Designing a nanobody against a RelE/StbE family toxin

The target is an addiction module toxin of the RelE/StbE family, from the Terrabacteria group.

Target sequence: MDYKIEFSKKAKKQFKSLPKLFQERLAPQINALASNPRPRGSIQLSGVEEDVYRIRVGDYRIVYEIYDKILLVWIIEMGHRREVYRKK

The site is largely a stretch of strands and loops. It offers hydrophobic and aromatic side chains (Tyr67, Ile70, Leu72, Trp74, Ile76), acidic ones (Glu6, Glu49, Glu50, Asp51, Glu65) and, on a helix, Lys9, Lys10 and Lys12. The binder is a nanobody of 126 residues.

Starting design: QVQLQESGGGLVQAGGSLTLSCAVSGLTSDLGTGGWFRQAPGKEREFVAAINLKYGITYYTDSVKGRFTISRDNAKNTVFLQMNSLKPEDTAVYYCAAARRYNPERLRRPSNVDYWGQGTQVTVSS

Structure prediction before any mutation:
């Protein structure tokens, strides 16, 4: 386990607001980023968001930044796919 | 939601020093980095320095290394730029910048900046 996982205040609030069942489902996937920050199925967001990745767990997305120089994974935000649809 | 207010600009002779301040207000909890850009007359806005607000890790453009120091005071939500050994080519409008990004090296690209200040003039006379 080489990377430290830290949450933005936004992401921490988003996680805490999820039903317990979803917290229990998401937590192992987030913790696994510590040993493999670029897992199979991760998507790098291109362009102005270099070193920013998205993973999916069911209908949820987790957006995070990898800062390799200090072995840090920074969880930027998370949300349900339907919520992204509503932002329009 | 986030506002940036620069201060500390002015006129100074070459070889002199100035300290710029950037007061950060509003919903600051999402910010990961602060920084400074500058724009000289007839030139594009260019990156000067950035700092990771949590760990204090810094990144500088080459022309200011050893002369400028970026710092922050999280209790006051303020980012500083100490400018020493000023040269006429440092004359520019200096803009405070802030972003949700955590890696200060990525702030070198203006497109990664989420919030800009209005700018403060620094003029270095020969």
């Amino acid at each position: 386990m080489d990377y430290k996982i830290e949450f933005s205040k936004k992401a921490k609030k988003q996680f805490k607001s999820l039903p317990k069942l979803f917290q229990e489902r998401l937590a192992p996937q987030i913790n696994a980023l510590a040993s493999n920050p670029r897992p199979r199925g991760s998507i790098q967001l291109s362009g102005v968001e270099e070193d920013v990745y998205r993973i999916r767990v069911g209908d949820y997305r987790i957006v995070y930044e990898i800062y390799d120089k200090i072995l840090l994974v920074w969880i930027i935000e998370m949300g349900h796919r339907r919520e992204v649809y509503r932002k329009k | 939601q986030v506002q940036l207010q620069e201060s500390g600009g002015g006129l100074v002779q070459a070889g002199g020093s100035l300290t710029l301040s950037c007061a950060v207000s509003g919903l600051t909890s999402d910010l990961g980095t602060g920084g400074w850009f500058r724009q000289a007359p007839g030139k594009e806005r260019e990156f000067v320095a950035a700092i990771n607000l949590k760990y204090g890790i810094t990144y500088y453009t080459d022309s200011v290394k050893g002369r400028f120091t970026i710092s922050r005071d999280n209790a006051k939500n303020t980012v500083f730029l100490q400018m020493n050994s000023l040269k006429p080519e440092d004359t520019a409008v200096y803009y405070c910048a802030a972003a949700r990004r955590y890696n200060p090296e990525r702030l070198r690209r203006p497109s990664n900046v989420d919030y800009w200040g209005q700018g403060t003039q620094v003029t270095v006379s020969s």

Both chains are numbered sequentially, without an antibody numbering scheme. Each variant is built on the best design so far, called the template, and compared with it. All structures and binding effects here are computed and would need confirming by experiment.

1. The Y55R variant is predicted to bind about as well as the template. In CDR2, Tyr55 hydrogen-bonds to the target's Glu6 and rests against Ile70. Arginine instead forms a salt bridge with the target's Glu65 and lies on Trp74 and Ile76. The binder also docks differently, so it seems to trade one arrangement for a comparable one. Tyr55 stays.

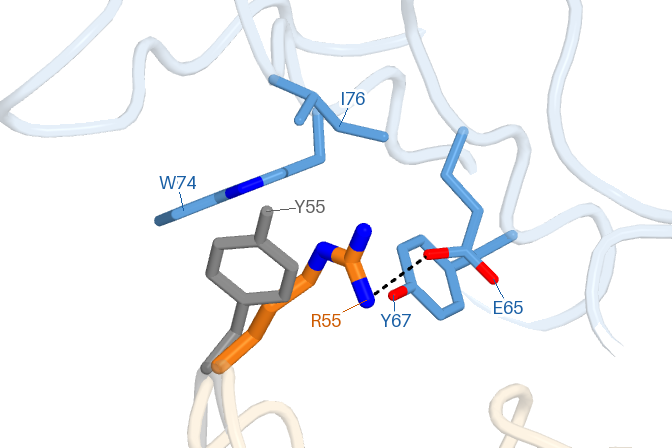
Y55R near target Glu65, Tyr67, Trp74 and Ile76, with the earlier binder laid onto the new pose, the old side chain gray, the new one orange and target residues blue. Throughout, dashed lines are the polar contacts of just the one model drawn; only those that persist from model to model count as bonds in the text.

2. With R101Q+P104S in CDR3, predicted affinity falls. Arg101 pairs with the target's Glu65, touches Val52 and hydrogen-bonds to the backbone of Glu50, while Pro104 sits against the target's Tyr67. The variant has no reliable docked structure. Losing a positive charge beside acidic residues could be responsible, as could loosening the loop by removing proline.

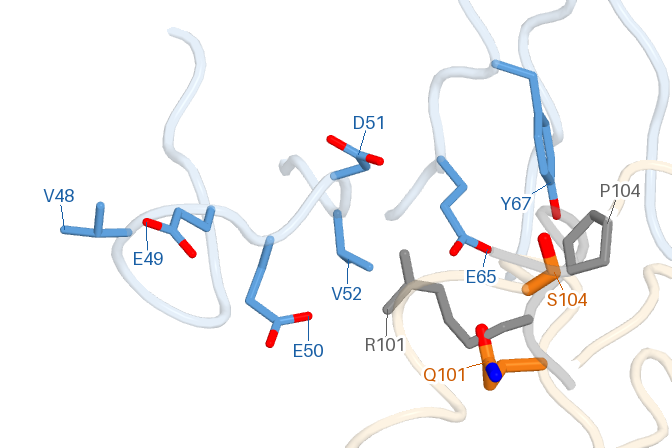
R101Q+P104S beside target residues Val48 to Val52, Glu65 and Tyr67.

3. Binding is expected to decrease with S29I. Ser29, in CDR1, lies against the target's Lys9, and with isoleucine the binder cannot be placed with confidence. A branched, nonpolar side chain may fit poorly here, but the contacts do not establish a cause.

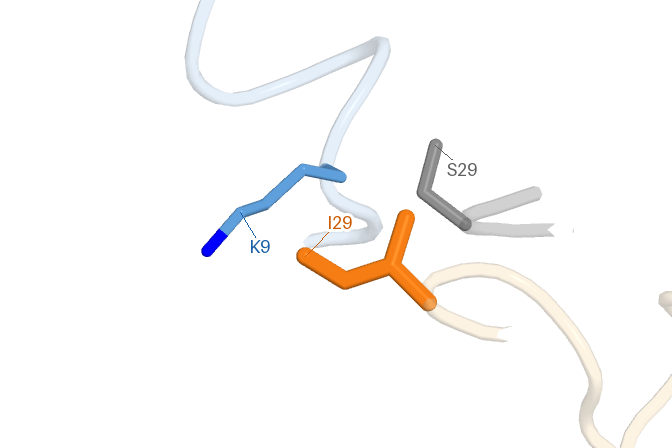
S29I beside target Lys9.

4. The P104L variant is a weaker predicted binder than the template. Leucine could in principle cover the target's Tyr67 as Pro104 does, yet no dependable complex emerges. Both replacements tried here remove the ring that restrains the backbone, which suggests that proline helps shape CDR3.

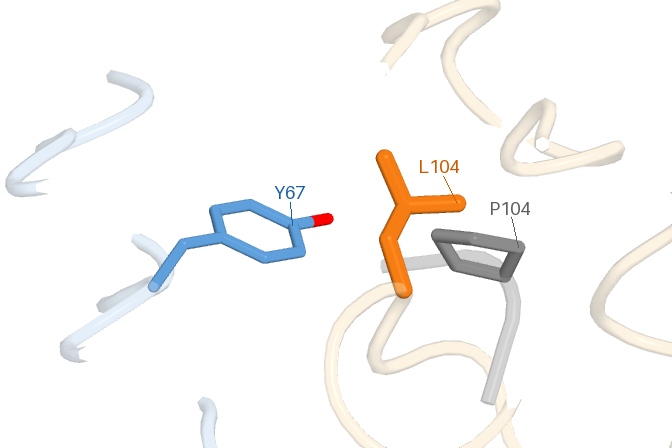
P104L beside target Tyr67.

5. When the binder carries S29M+R100N, its predicted affinity rises. Arg100 in CDR3 holds a positive charge near the target's Lys10. Neutral asparagine removes that repulsion and hydrogen-bonds to the target's Trp74 and the backbone of Ile76. Met29 keeps no lasting contact, and the binder's Asp30 takes over against Lys9, while its Lys54 comes near the like-charged target Lys4. Position 100 offers the likelier explanation, although neither change is tested alone. This variant becomes the template.

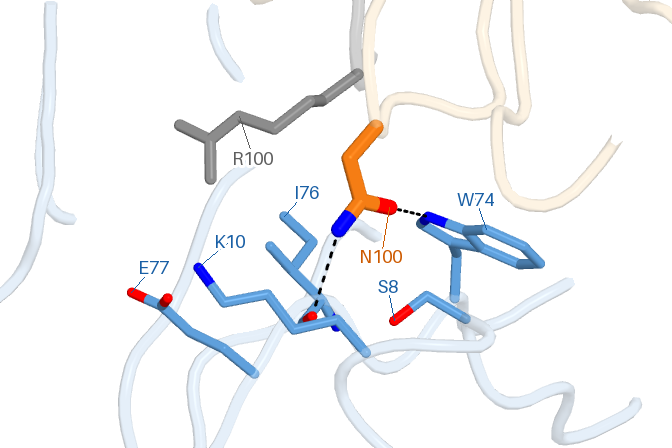
R100N among target Ser8, Lys10, Trp74, Ile76 and Glu77.

6. For D30E+Y102W, binding is expected to decrease sharply. Asp30 in CDR1 rests on the target's Lys9. Tyr102 in CDR3 lies on the target's Leu72 and Trp74, and hydrogen-bonds to Glu6 and, through its own backbone, to Glu65. Both replacements are larger, and the variant finds no convincing position. Tryptophan may crowd its site, but the glutamate could also be at fault.

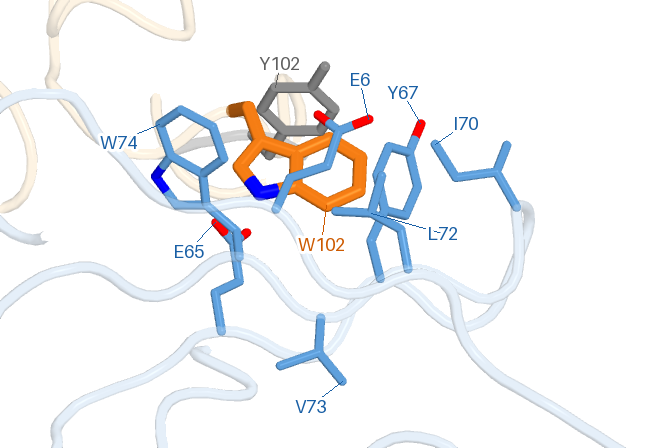
Y102W near target Glu6, Glu65, Tyr67, Ile70, Leu72 and Trp74, with the variant laid onto the earlier design's pose.

7. The N100G+N103K variant is predicted to be a much weaker binder than the template. Glycine gives up Asn100's hydrogen bonds to the target's Trp74 and Ile76. Further along CDR3, Asn103 touches the target's Tyr67 and bonds through its backbone to Glu65. Lysine stays on Tyr67 and reaches Asp51 and the backbone of Ile66, but the bond to Glu65 disappears, as does the salt bridge from the binder's Arg101 to that residue. A new charge pair with Asp51 apparently cannot repay these losses.

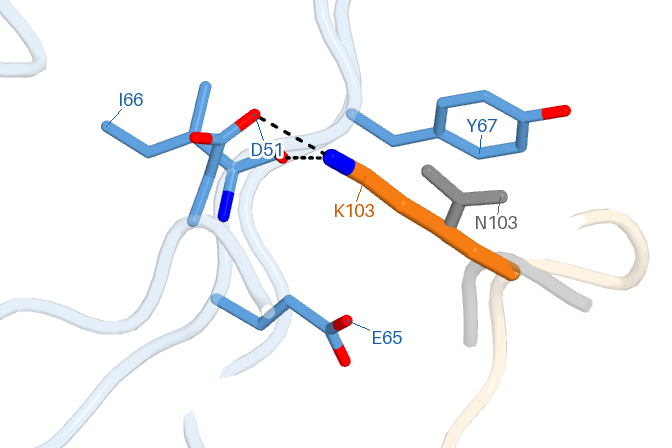
N103K near target Asp51, Glu65, Ile66 and Tyr67.

8. With V113Y, predicted affinity falls steeply. Val113 in CDR3 only grazes the target's Lys88, yet the tyrosine variant has no trustworthy placement. So marginal a contact does not explain the result. The larger ring may disturb the loop's own structure.

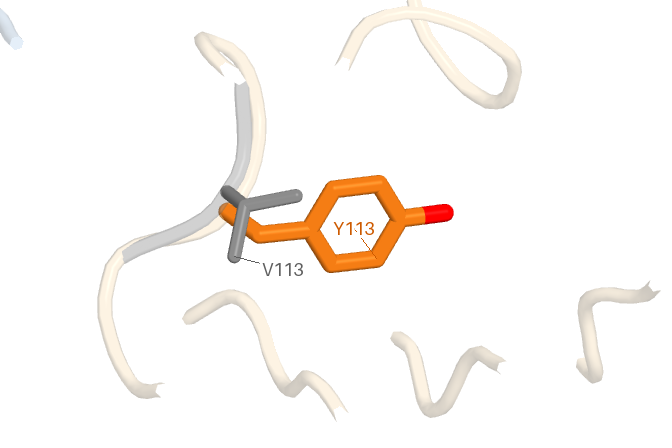
V113Y with the variant laid onto the earlier design's pose, and no target residue near enough to be drawn.

9. Binding is expected to drop far below the template's with N103R. Arginine might seem suited to the target's nearby Asp51 and Glu65, but no credible complex forms. As with lysine, a long, charged side chain may upset the way Asn103 sits against the target's Glu65 and Tyr67.

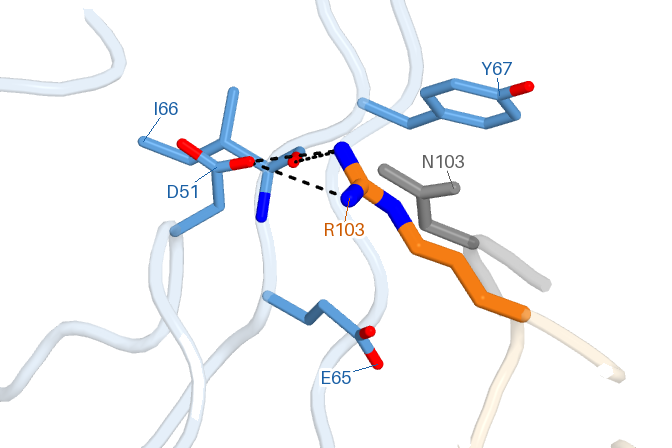
N103R near target Asp51, Glu65, Ile66 and Tyr67.

10. The N103S variant is a weaker predicted binder than the template. Serine still touches the target's Tyr67, but its backbone hydrogen bond moves from Glu65 to Tyr67. The binder's Arg106 gains a salt bridge with Glu65, while its Ile57 and Pro104 lose their packing against the target. Small size and polarity are apparently not enough, and asparagine may be setting the loop's alignment.

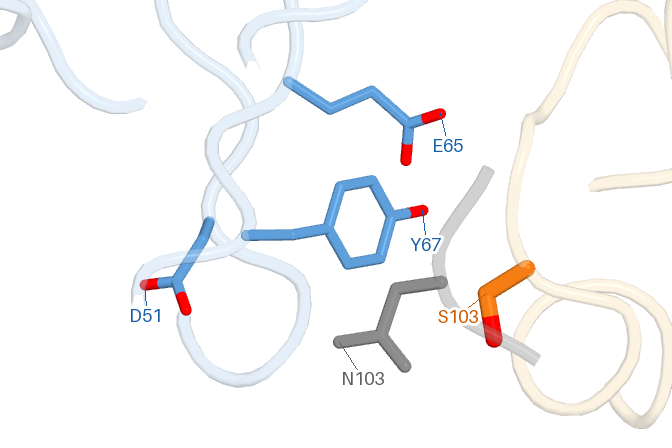
N103S near target Asp51, Glu65 and Tyr67.

11. When N100G is made alone, predicted affinity falls. Glycine manages a backbone hydrogen bond to the target's Trp74 but loses the link to Ile76, which supports a real role for the asparagine side chain. The decline is smaller than in variant 7, so Lys103 probably adds a cost of its own there.

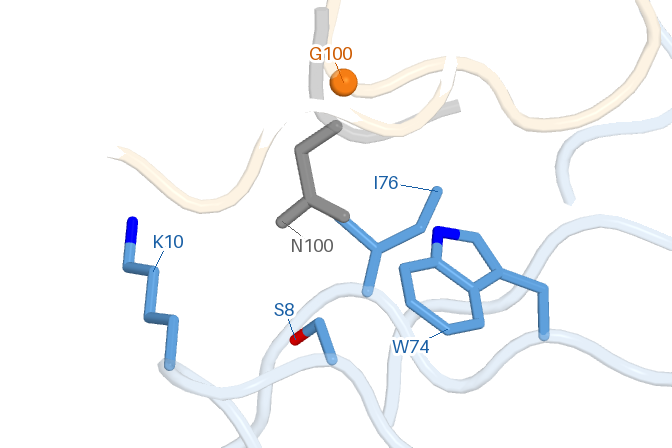
N100G among target Ser8, Lys10, Trp74 and Ile76.

12. For R108W, binding is expected to decrease greatly. In the template, Arg108 of CDR3 forms a salt bridge with the target's Glu49. Tryptophan cannot supply that charge, and the variant's docking is uncertain. The lost pairing, the bulky ring or both may be responsible.

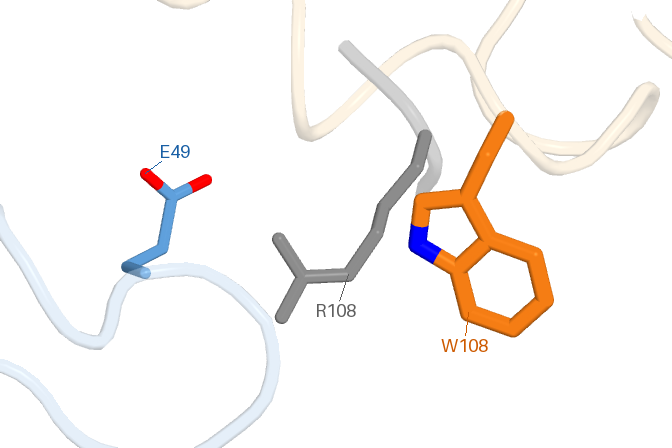
R108W beside target Glu49.

13. The Y102F variant is predicted to be a stronger binder than the template. Removing the hydroxyl costs a hydrogen bond to the target's Glu6, but the backbone bond to Glu65 survives, and the ring now meets Tyr67 and Ile70 as well as Leu72 and Trp74. The binder's Tyr55 also settles on Leu72, although its Ile57, Pro104 and Glu105 lose contacts. A wholly nonpolar ring seems to fit this hydrophobic patch well enough to outweigh those losses. Phe102 joins the template.

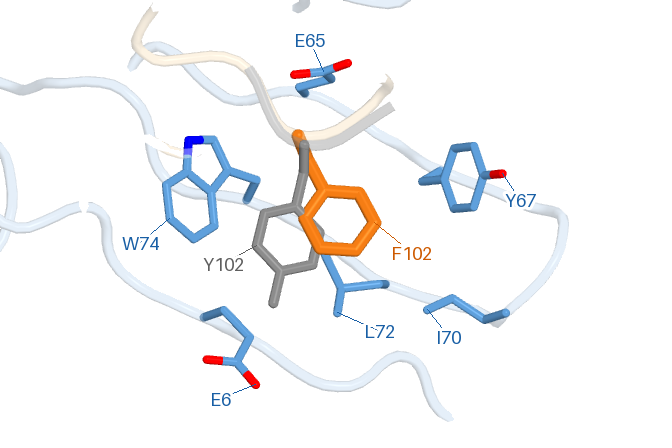
Y102F among target Glu6, Glu65, Tyr67, Ile70, Leu72 and Trp74.

14. With N103F, predicted affinity falls a long way. A ring might be expected to stack on the target's Tyr67, but the variant yields no reliable complex. Since charged, smaller and aromatic replacements all fare worse, the position probably depends on asparagine's particular shape and polarity.

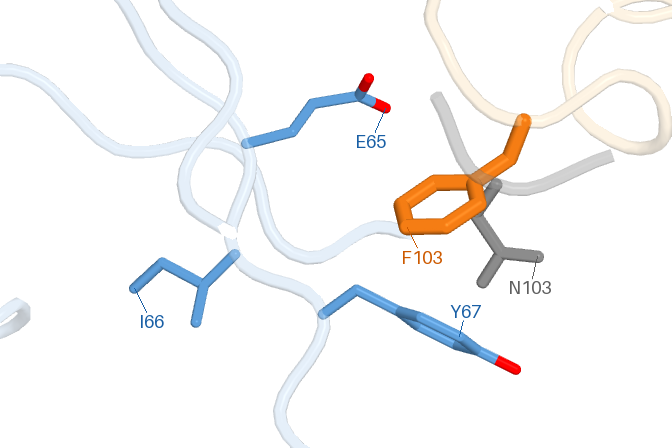
N103F near target Glu65, Ile66 and Tyr67.

15. Binding is expected to decrease with L31V+N100A. Leu31 in CDR1 just brushes the target's Trp74, and valine makes no persistent contact. Alanine, like glycine, bonds to Trp74 through its backbone but loses Asn100's hydrogen bond and packing with Ile76. The binder's Asp30 and Tyr55 also lose contacts. The result agrees with variant 11, though the valine may share responsibility.

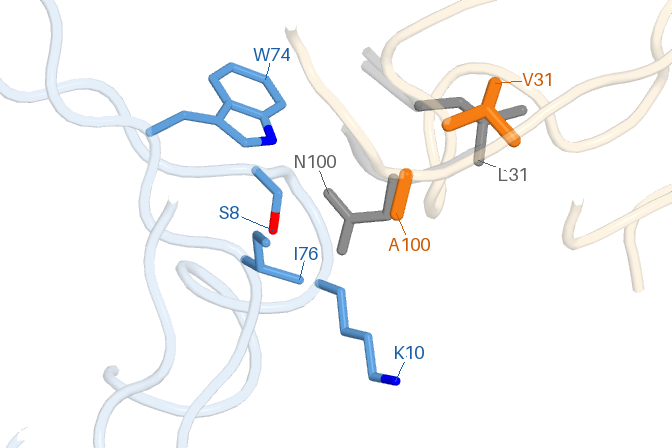
L31V+N100A, with target Ser8, Lys10, Trp74 and Ile76.

16. The R106Y variant is a stronger predicted binder than the template. Arg106 in CDR3 lies along the target's Glu49 and Glu50 and hydrogen-bonds to the backbone of Glu49, without forming a salt bridge in this template. Tyrosine rests on Glu50 and Glu65 and bonds to the backbone of Asp51. Meanwhile, the binder's Arg101 gives up its salt bridge with Glu65 and packs against Ile76. A broad ring with a polar tip appears to suit this acidic spot better than an unpaired charge. Tyr106 is carried forward.

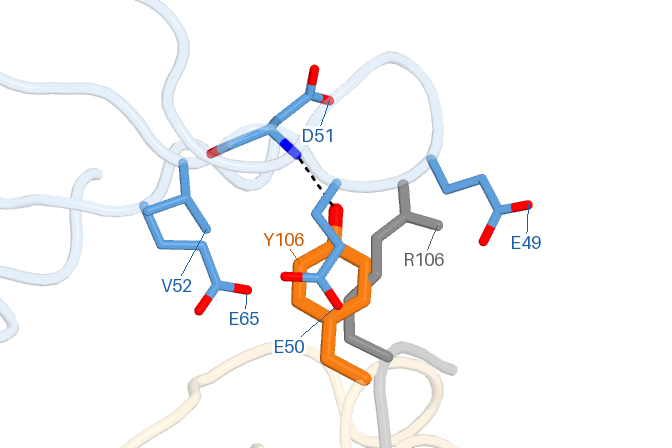
R106Y near target Glu49, Glu50, Asp51, Val52 and Glu65.

17. With F102S, predicted affinity falls sharply. Serine is too small to replace the ring that sits among the target's Tyr67, Ile70, Leu72 and Trp74, and the binder no longer docks convincingly. Although serine could still offer a backbone bond to Glu65, the hydrophobic packing seems essential.

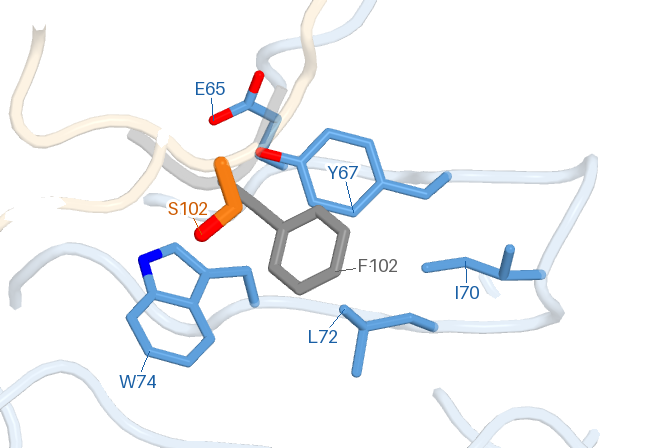
F102S among target Glu65, Tyr67, Ile70, Leu72 and Trp74.

The best design overall is variant 16, which carries S29M+R100N+Y102F+R106Y. It is predicted to bind far better than the starting design, and its interface is modelled with confidence.

Final design: QVQLQESGGGLVQAGGSLTLSCAVSGLTMDLGTGGWFRQAPGKEREFVAAINLKYGITYYTDSVKGRFTISRDNAKNTVFLQMNSLKPEDTAVYYCAAANRFNPEYLRRPSNVDYWGQGTQVTVSS

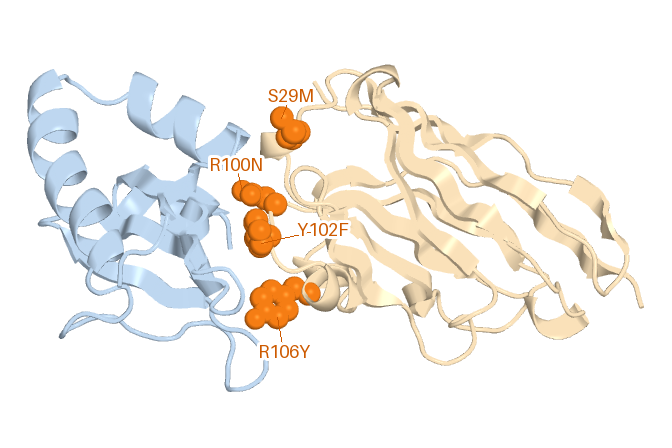
The whole final complex, with the target pale blue, the binder pale orange and the side chains that differ from the start as orange spheres.

The predictions favor an interface carried mainly by CDR3. Binder position 102 does best with phenylalanine, filling the patch formed by the target's Tyr67, Ile70, Leu72 and Trp74. Its backbone and that of Asn103 bond to the target's Glu65, and asparagine outperforms every alternative tried at 103. Position 100 favors a neutral, polar side chain, again asparagine, that reaches the target's Ser8, Trp74 and Ile76. At 106, tyrosine is preferred for packing on the acidic residues and bonding to the target's backbone.

Around this core, the binder's Arg109 pairs with the target's Glu49 and Glu50, its Asp30 with Lys12, and its Lys54 and Tyr55 meet Glu6, although none of these contacts is shown to be indispensable. The predictions argue against shrinking positions 100 or 102, replacing Asn103 or Pro104, placing large rings at 108 or 113, and probably against a positive charge near the target's Lys10. On this target they favor close fit and hydrogen bonds involving the backbone over adding a charge simply because an opposite one lies nearby.